# Substitutions in a 64-Residue Minibinder Against an AbiEii/AbiGii Toxin Family Protein

The target is a nucleotidyl transferase AbiEii/AbiGii toxin family protein from a Deltaproteobacteria bacterium.

Target sequence: MAPLRFDRARIQDLLELAADRLDGEWLVIGGSAAAAWFATDRTTEDVDMIGLAGTQAERFALMELASEAGLPIEAVNSAADFFVRKIPDWRDQLVVLLQRRATIYRPTATLFLLLKIERLTAIDLGDCLALIEHCRTSSVPSGELVDRDRDRVRTRIAQLPVSADADLTTRRAALLAALD

Starting binder: MISVDDFIDILLRNLIRDAYKYSGIELKNEEDLEDFLDEMFEYYPDIDEEDFELLKERFVKIVR

Computed backbone of the complex, before any changes:
Amino acid sequence: MAPLRFDRARIQDLLELAADRLDGEWLVIGGSAAAAWFATDRTTEDVDMIGLAGTQAERFALMELASEAGLPIEAVNSAADFFVRKIPDWRDQLVVLLQRRATIYRPTATLFLLLKIERLTAIDLGDCLALIEHCRTSSVPSGELVDRDRDRVRTRIAQLPVSADADLTTRRAALLAALD
Amino acid sequence: MISVDDFIDILLRNLIRDAYKYSGIELKNEEDLEDFLDEMFEYYPDIDEEDFELLKERFVKIVR
Repeated sequence: MAPLRFDRARIQDLLELAADRLDGEWLVIGGSAAAAWFATDRTTEDVDMIGLAGTQAERFALMELASEAGLPIEAVNSAADFFVRKIPDWRDQLVVLLQRRATIYRPTATLFLLLKIERLTAIDLGDCLALIEHCRTSSVPSGELVDRDRDRVRTRIAQLPVSADADLTTRRAALLAALD
Repeated sequence: MISVDDFIDILLRNLIRDAYKYSGIELKNEEDLEDFLDEMFEYYPDIDEEDFELLKERFVKIVR
């Protein structure tokens, strides 16, 4: 069986369905957020969405939405919410992407980067570098990833334990250089 | 429509994947899961110990 892939169009369709059918407030993150936002050729194997209330009812509703859309239940994933919630002031780092019955947020550039720095795979680094360039060249919306935001990300990277993985250390250095 | 067993199994499989995806943590055995759940509990005050024990019981079945 071929693995399921989401391109930008499929992600946008799913987010619109979610905004039409769900209640409350939701955050899309990861590769699906990148594809819906700054990385138009990006594809992903699942869509990471979390409910802002953090309830099991939200998790259940998301699985029911996937079933209604004819998708495997595991294709729409809410388990990432733990990793978002551990980031200080994460609720201040949300930008409205769609607003219908439910509101769907994307992360700010700051939150997107903060979610990537611990593992920071080659794909993650590529996304982070594309995002930094997008913020540098975008005419709308302004105000993301300004000096204070860049300082926050640099400081957080510096606080991470030193990794025995030389490739991770190199990728973190590349990200730091791009934040200059 | 979605059974409780299916819900819990899917949640655990996604949790195992996301622990690696976002933190590089491999949940390979019960000790790894216990360490992860202890950290996770800090951020989910509404989930009690009984719920975490259920997650541990199902995890063993998945990774055996």

Nothing here is measured in a laboratory: the structures are computed, and each effect is called from a structure prediction model's own scoring of the interface.

## Helix 2, helix 1 and the amino-terminal loop

Trial 1 applies Glu39Ala to the starting binder, the first incumbent. The substitution removes a negative charge from the binder's helix 2. The model does not settle on where this binder sits, so no contact can be assigned to Glu39. The interface with the target after Glu39Ala is predicted to be plausibly as stable as before, and the incumbent stays. The variant's placement is equally unsettled, so the result says little about the charge itself.

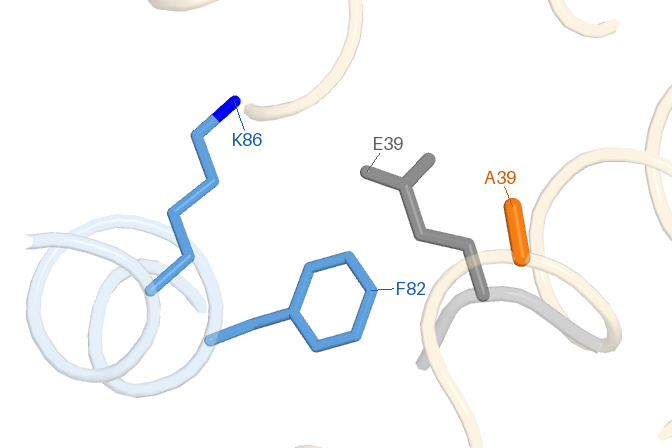
Close-up of Glu39Ala, with the old side chain in gray, the new one in orange and the target's Phe82 and Lys86 in blue. Each close-up shows one of several predicted models, with close polar atoms joined by dashes; a bond that most other predictions lack is treated as absent in the text.

Trial 2 combines Lys21Asp/Tyr22Phe, two neighbors on helix 1. The first reverses a charge; the second removes a hydroxyl group and keeps the aromatic ring. Neither original residue has a reliable contact in the incumbent. The Lys21Asp/Tyr22Phe variant is predicted to bind the target about equally, probably, and is not carried forward. With the pose still uncertain, the contacts offer no explanation.

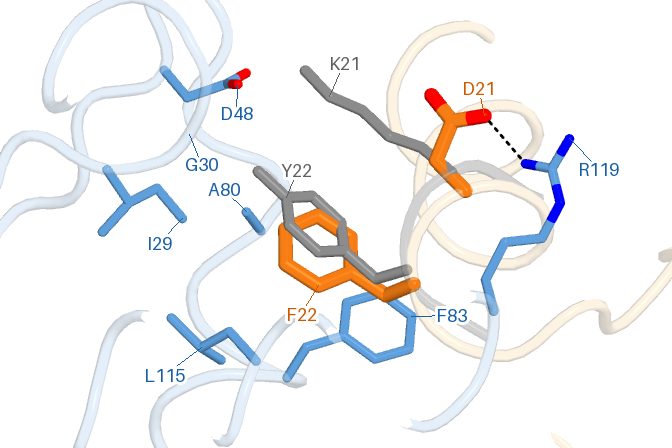
Close-up of Lys21Asp/Tyr22Phe, with the target's Ile29, Gly30, Asp48, Ala80, Phe83, Leu115 and Arg119.

Trial 3 combines Ile2Val/Leu15Ile, one in the loop before helix 1 and one within that helix. Both exchange one greasy side chain for another, and neither position has a dependable contact beforehand. Ile2Val/Leu15Ile, applied to this binder, is predicted to yield one equivalent to the incumbent, which remains in place. No trustworthy contacts appear, so the effect of these small changes in shape stays unresolved.

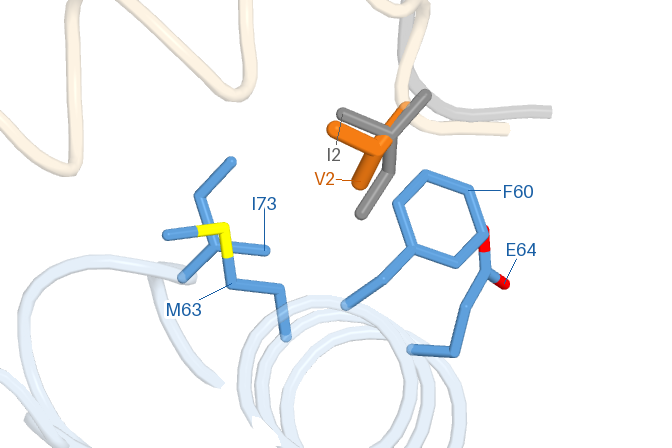
Close-up of Ile2Val, with the target's Phe60, Met63, Glu64 and Ile73.

## The middle of helix 1

Trial 4 is Arg17Gln, which replaces a positive charge on helix 1 with a neutral polar group. Arg17 has no assignable partner in the incumbent. The interface with the target after Arg17Gln is, by prediction, plausibly as stable as before, and the substitution is dropped. The model remains undecided about the pose, so this is not a clear test of the charge.

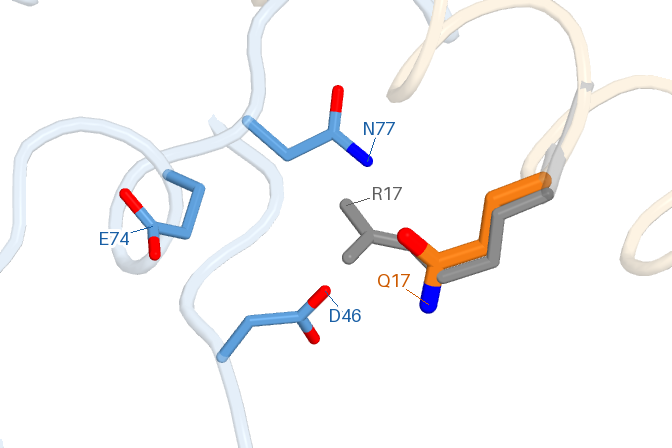
Close-up of Arg17Gln, with the target's Asp46, Glu74 and Asn77.

Trial 5 is Asn14Gln, also on helix 1. It keeps the amide and lengthens the side chain by one carbon. Asn14, too, starts without a contact that can be trusted. The Asn14Gln variant is predicted to bind the target better, probably, and becomes the incumbent. The binder now has a confident computed pose, in which Gln14 hydrogen-bonds through its side chain to the backbone of the target's Val76 and rests against Asn77. The extra length may help the amide reach this loop.

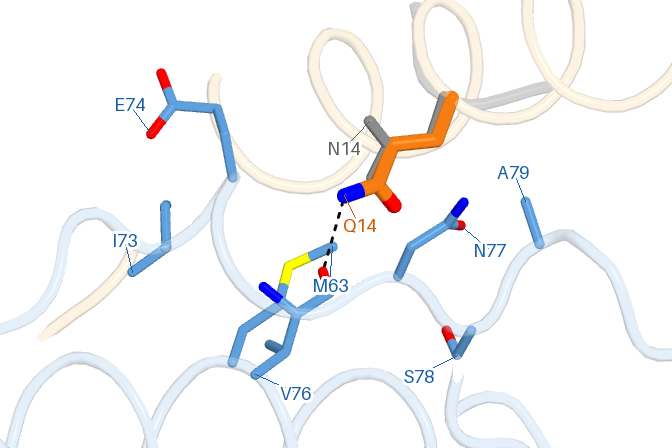
Close-up of Asn14Gln, with the target's Met63, Ile73, Glu74, Val76, Asn77, Ser78 and Ala79.

## From the amino-terminal loop to the end of helix 1

Trial 6 combines Ile2Thr/Gly24Ser, in the loops on either side of helix 1. In the incumbent, Ile2 lies against the target's Phe60, Met63, Glu64 and Ile73, and its backbone hydrogen-bonds to Glu64. Gly24 only comes near the target's Arg119. Ile2Thr/Gly24Ser is predicted to yield a binder equivalent to the incumbent, which is kept. Thr2 loses its hold on the target, while the backbone of Ser24 hydrogen-bonds to the target's Glu118 and the backbones of Tyr20 and Ser23 bond to Arg119. The losses at one end may be offset by gains at the other, but the pair cannot be separated.

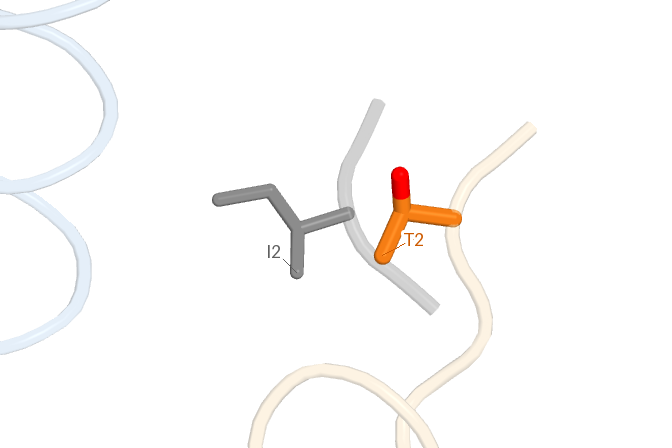
Close-up of Ile2Thr, with the old binder laid onto the new pose and no target residue close enough to be drawn.

Trial 7 is Leu11Trp on helix 1. Leu11 sits against the target's Arg59 and Ala79. The interface with the target after Leu11Trp is predicted to be plausibly more stable, and the substitution is carried forward. Trp11 keeps both neighbors and adds the target's Gln56. Its larger aromatic surface probably accounts for the wider coverage.

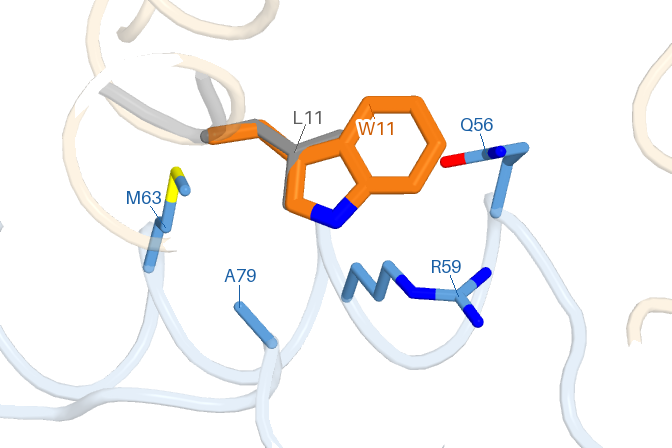
Close-up of Leu11Trp, with the target's Gln56, Arg59, Met63 and Ala79.

Trial 8 combines Met1Gly/Arg17Lys. Met1, at the start of the chain, merely approaches the target's Glu64, whereas Arg17 forms a salt bridge with the target's Asp46. The Met1Gly/Arg17Lys variant is predicted to bind the target better, probably, and becomes the incumbent. Lys17 keeps the salt bridge, as its positive charge allows, and Gly1 touches nothing consistently. The binder's Asp18 now lies near the target's Asp48, an unfavorable pairing of like charges. These contacts do not explain the gain, and neither substitution can be credited alone.

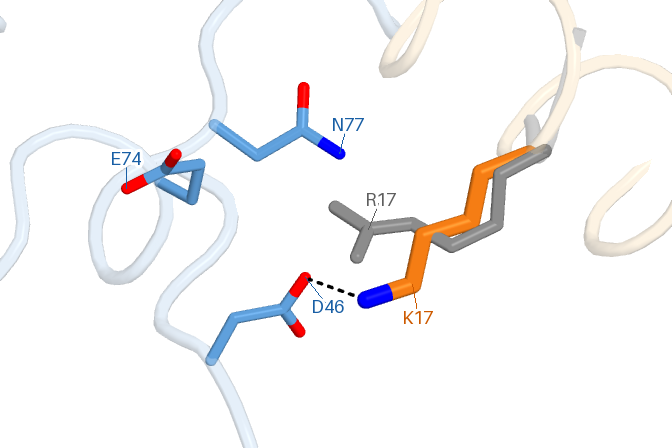
Close-up of Arg17Lys, with the target's Asp46, Glu74 and Asn77.

Trial 9 is Ile2Leu, which moves a branch point in a side chain of the same size. Ile2 rests against the target's Phe60, Met63, Glu64 and Ile73. Ile2Leu, applied to this binder, is predicted to yield a looser binder of the target, so the incumbent keeps isoleucine. Leu2 retains only Ile73, and on helix 1 Trp11 loses Gln56 while Leu15 loses Ala79. The shape of leucine seems to suit this greasy patch less well.

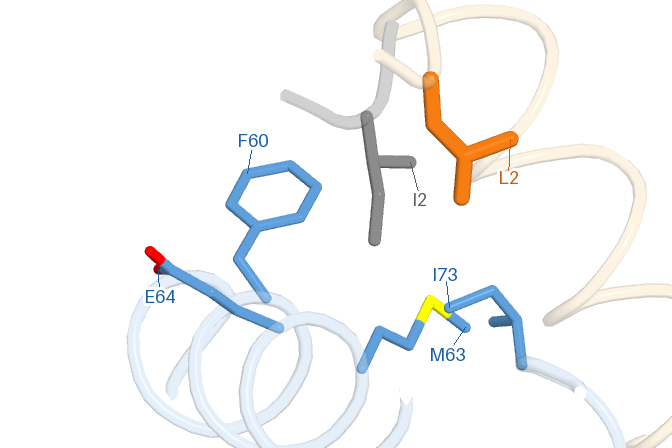
Close-up of Ile2Leu, with the target's Phe60, Met63, Glu64 and Ile73.

Trial 10 combines Leu15Ile/Asp18Ala on helix 1. Leu15 touches the target's Ala79. Asp18 has mixed surroundings: it hydrogen-bonds to the target's Asn77 and to the backbone of Ala80, and lies against Ala79, Ala80 and Phe83, yet sits close to the like-charged Asp48. The interface with the target after Leu15Ile/Asp18Ala is predicted to be plausibly more stable, and both substitutions are carried forward. Ala18 keeps Ala79 and Ala80, Ile15 only grazes Ala79, and the binder's Tyr22 and Ser23 gain contact with Asp48 and Phe83, respectively. Relief of the charge repulsion is a likely contributor, though the two changes are not isolated.

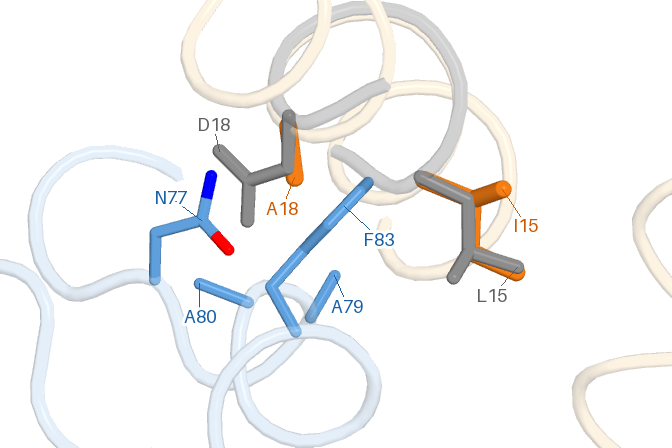
Close-up of Leu15Ile/Asp18Ala, with the target's Asn77, Ala79, Ala80 and Phe83.

## The loop after helix 2

Trial 11 is Tyr44Asn. Tyr44 lies against the target's Asp81, Phe82 and Arg85, and its side chain hydrogen-bonds to Asp81 and to the backbone of Phe82. The Tyr44Asn variant is predicted to bind the target about equally, probably, and the incumbent retains tyrosine. Asn44 has only loose proximity to the target's Arg59, Asp81 and Arg85, while the backbone of the binder's Tyr20 gains a hydrogen bond to Arg119. That gain may partly compensate for the lost contacts.

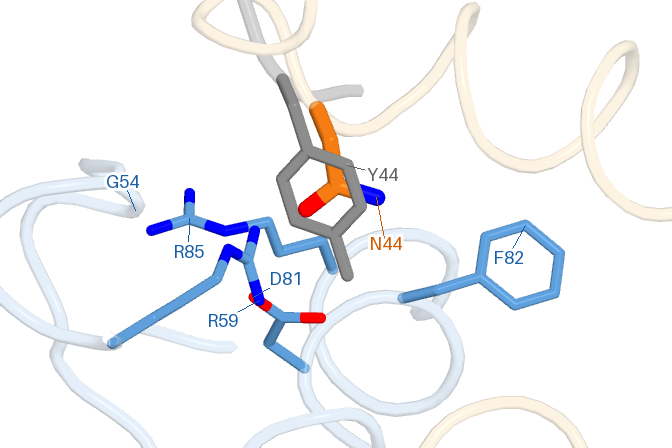
Close-up of Tyr44Asn, with the target's Gly54, Arg59, Asp81, Phe82 and Arg85.

Trial 12 combines Asn29Thr/Tyr44Val. Asn29, in the loop between helices 1 and 2, makes no lasting contact with the target; Tyr44 has the contacts just described. Asn29Thr/Tyr44Val, applied to this binder, is predicted to yield a tighter binder of the target and becomes the incumbent. Val44 still covers Asp81 and Phe82, and Thr29 remains free of the target. Nearby, the binder's Glu39 forms a salt bridge with the target's Lys86, and Pro45 settles against Gly54 and Arg85. The smaller Val44 may leave room for these neighbors, but the pair shares the credit.

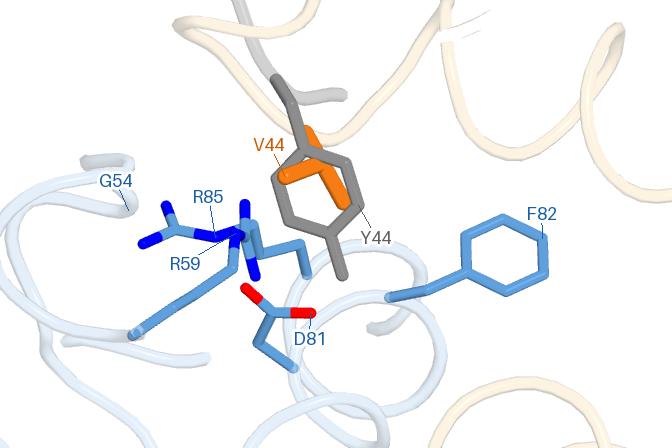
Close-up of Tyr44Val, with the target's Gly54, Arg59, Asp81, Phe82 and Arg85.

## Aromatic positions on helices 1 and 2

Trial 13 is Tyr22Leu on helix 1. Tyr22 lies against the target's Ile29, Asp48, Ala80 and Phe83, and hydrogen-bonds to Asp48. The interface with the target after Tyr22Leu is predicted to be plausibly less stable, and the incumbent keeps tyrosine. Leu22 holds on to Ala80 and Phe83 but loses Ile29 and Asp48. Leucine has no hydroxyl to replace the hydrogen bond, a likely reason for the decline even though Tyr20 gains one to Arg119.

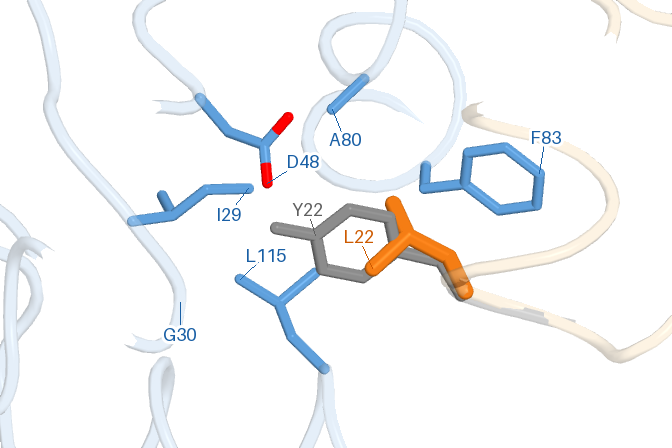
Close-up of Tyr22Leu, with the target's Ile29, Gly30, Asp48, Ala80, Phe83 and Leu115.

Trial 14 combines Phe36His/Phe41Ala on helix 2. Phe36 rests against the target's Phe82 and Phe83; Phe41 has no lasting target contact. The Phe36His/Phe41Ala variant is predicted to bind the target better, probably, and is carried forward. His36 keeps Phe82 but not Phe83, Ala41 remains uninvolved, and the backbone of Lys21 gains a hydrogen bond to the target's Arg119. The contacts do not settle why this pair helps.

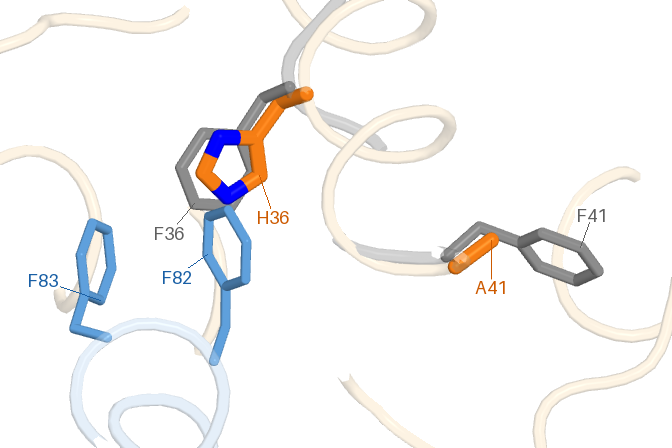
Close-up of Phe36His/Phe41Ala, with the target's Phe82 and Phe83.

## Helix 1 and the loop after helix 2

Trial 15 combines Arg13Gln/Ile47Glu, on helix 1 and in the loop after helix 2. Neither original side chain has a lasting contact with the target. Arg13Gln/Ile47Glu is predicted to yield a looser binder of the target, and the incumbent is unchanged. Glu47 comes only near the target's Thr55. The binder's Pro45 and Asp48 gain Thr55, and Asp48 also hydrogen-bonds to the backbone of Gln56, but Val44 loses Asp81 and Phe82 and Pro45 loses Arg85. The shifted loop may cost more than it gains; which substitution is responsible remains open.

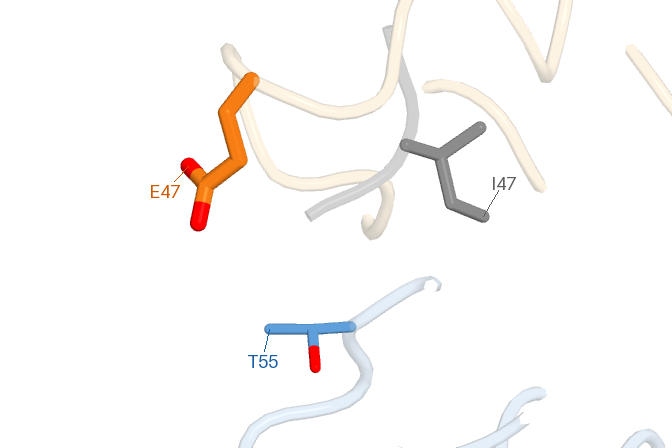
Close-up of Ile47Glu, with the old binder laid onto the new pose and the target's Thr55 drawn.

Trial 16 combines Ala18Ser/Ser23Ala on helix 1. Ala18 touches the target's Ala79, and Ser23 lies against Phe83. The interface with the target after Ala18Ser/Ser23Ala is predicted to be plausibly as stable as before, and neither change is adopted. Ser18 keeps Ala79 and adds a hydrogen bond to Asn77, Ala23 keeps Phe83, and the backbone of Lys21 loses its bond to Arg119. One polar contact gained and another lost may roughly balance.

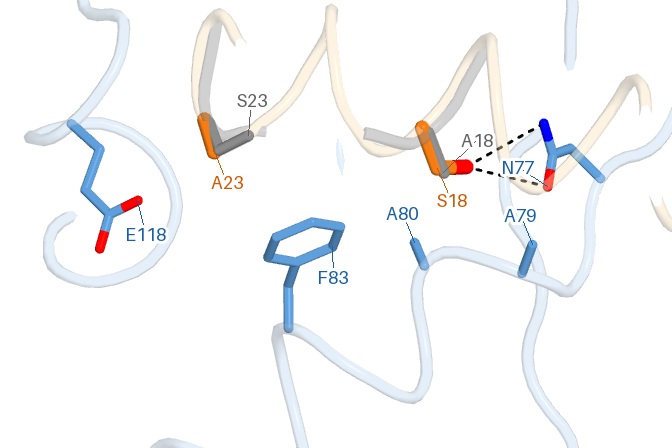
Close-up of Ala18Ser/Ser23Ala, with the target's Asn77, Ala79, Ala80, Phe83 and Glu118.

Trial 17 is Ala18Ile, a much bulkier side chain at the same place on helix 1. Ala18 again starts against the target's Ala79. The Ala18Ile variant is predicted to bind the target worse, probably, so alanine stays. Ile18 reaches Asn77, Ala79, Ala80 and Phe83, but Gln14 loses its backbone hydrogen bond to Asn77 and its side-chain bond to Ser78. The added bulk probably disturbs this polar network.

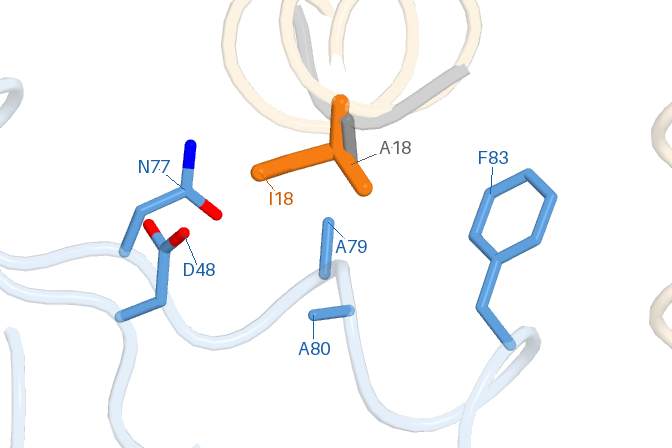
Close-up of Ala18Ile, with the target's Asp48, Asn77, Ala79, Ala80 and Phe83.

## The final complex

The overall best is the incumbent from trial 14. It carries Met1Gly, Leu11Trp, Asn14Gln, Leu15Ile, Arg17Lys, Asp18Ala, Asn29Thr, Phe36His, Phe41Ala and Tyr44Val, and is predicted to bind far better than the starting binder, with a confident computed interface.

Final binder: GISVDDFIDIWLRQIIKAAYKYSGIELKTEEDLEDHLDEMAEYVPDIDEEDFELLKERFVKIVR

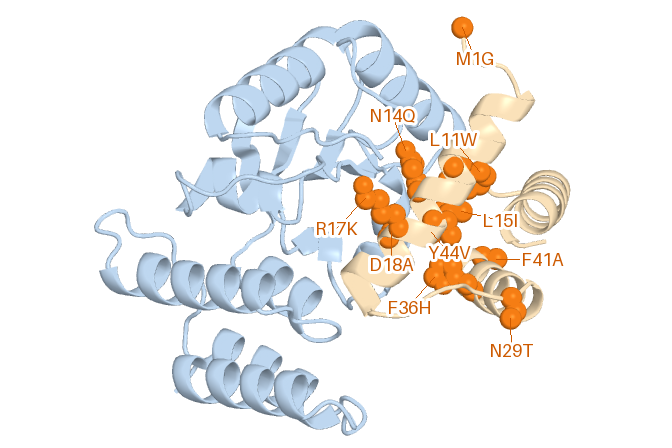
The whole final complex, with the target in pale blue, the binder in pale orange and the side chains that differ from the start shown as orange spheres.

## What this target wants from a binder

The predictions favor a helix 1 with a greasy start, a polar middle and an aromatic residue near its end. Isoleucine at position 2 suits the target's Phe60, Met63 and Glu64 better than leucine does. Phe7 and Ile10 extend this greasy contact, though neither is varied. At position 11, tryptophan is favored over leucine for its broad surface against Gln56 and Arg59.

At position 14, glutamine is favored over asparagine, with hydrogen bonds around the target's Val76, Asn77 and Ser78. Position 18 needs a small side chain: isoleucine is predicted to be worse, while serine, tested alongside Ser23Ala, makes no clear difference. Aspartate there faces the target's Asp48, but its replacement is tested only together with Leu15Ile.

Lys17 and Lys21 place positive charges by the target's Asp46, and Lys21 also pairs with Asp48. This complementarity makes sense, but the substitutions that remove either charge are tested only before a confident pose exists. Tyr22 is favored over leucine, combining ring contacts with a hydrogen bond to Asp48.

Around the target's Phe82, helix 2 and the following loop supply His36, Glu39, Met40, Tyr43 and Val44, with Glu39 also pairing with Lys86. Valine at 44 and histidine at 36 each arrive with a partner, so their separate value is uncertain. The predictions advise against bulk at position 18, leucine at 2 or 22, and, more tentatively, the Arg13Gln/Ile47Glu pair.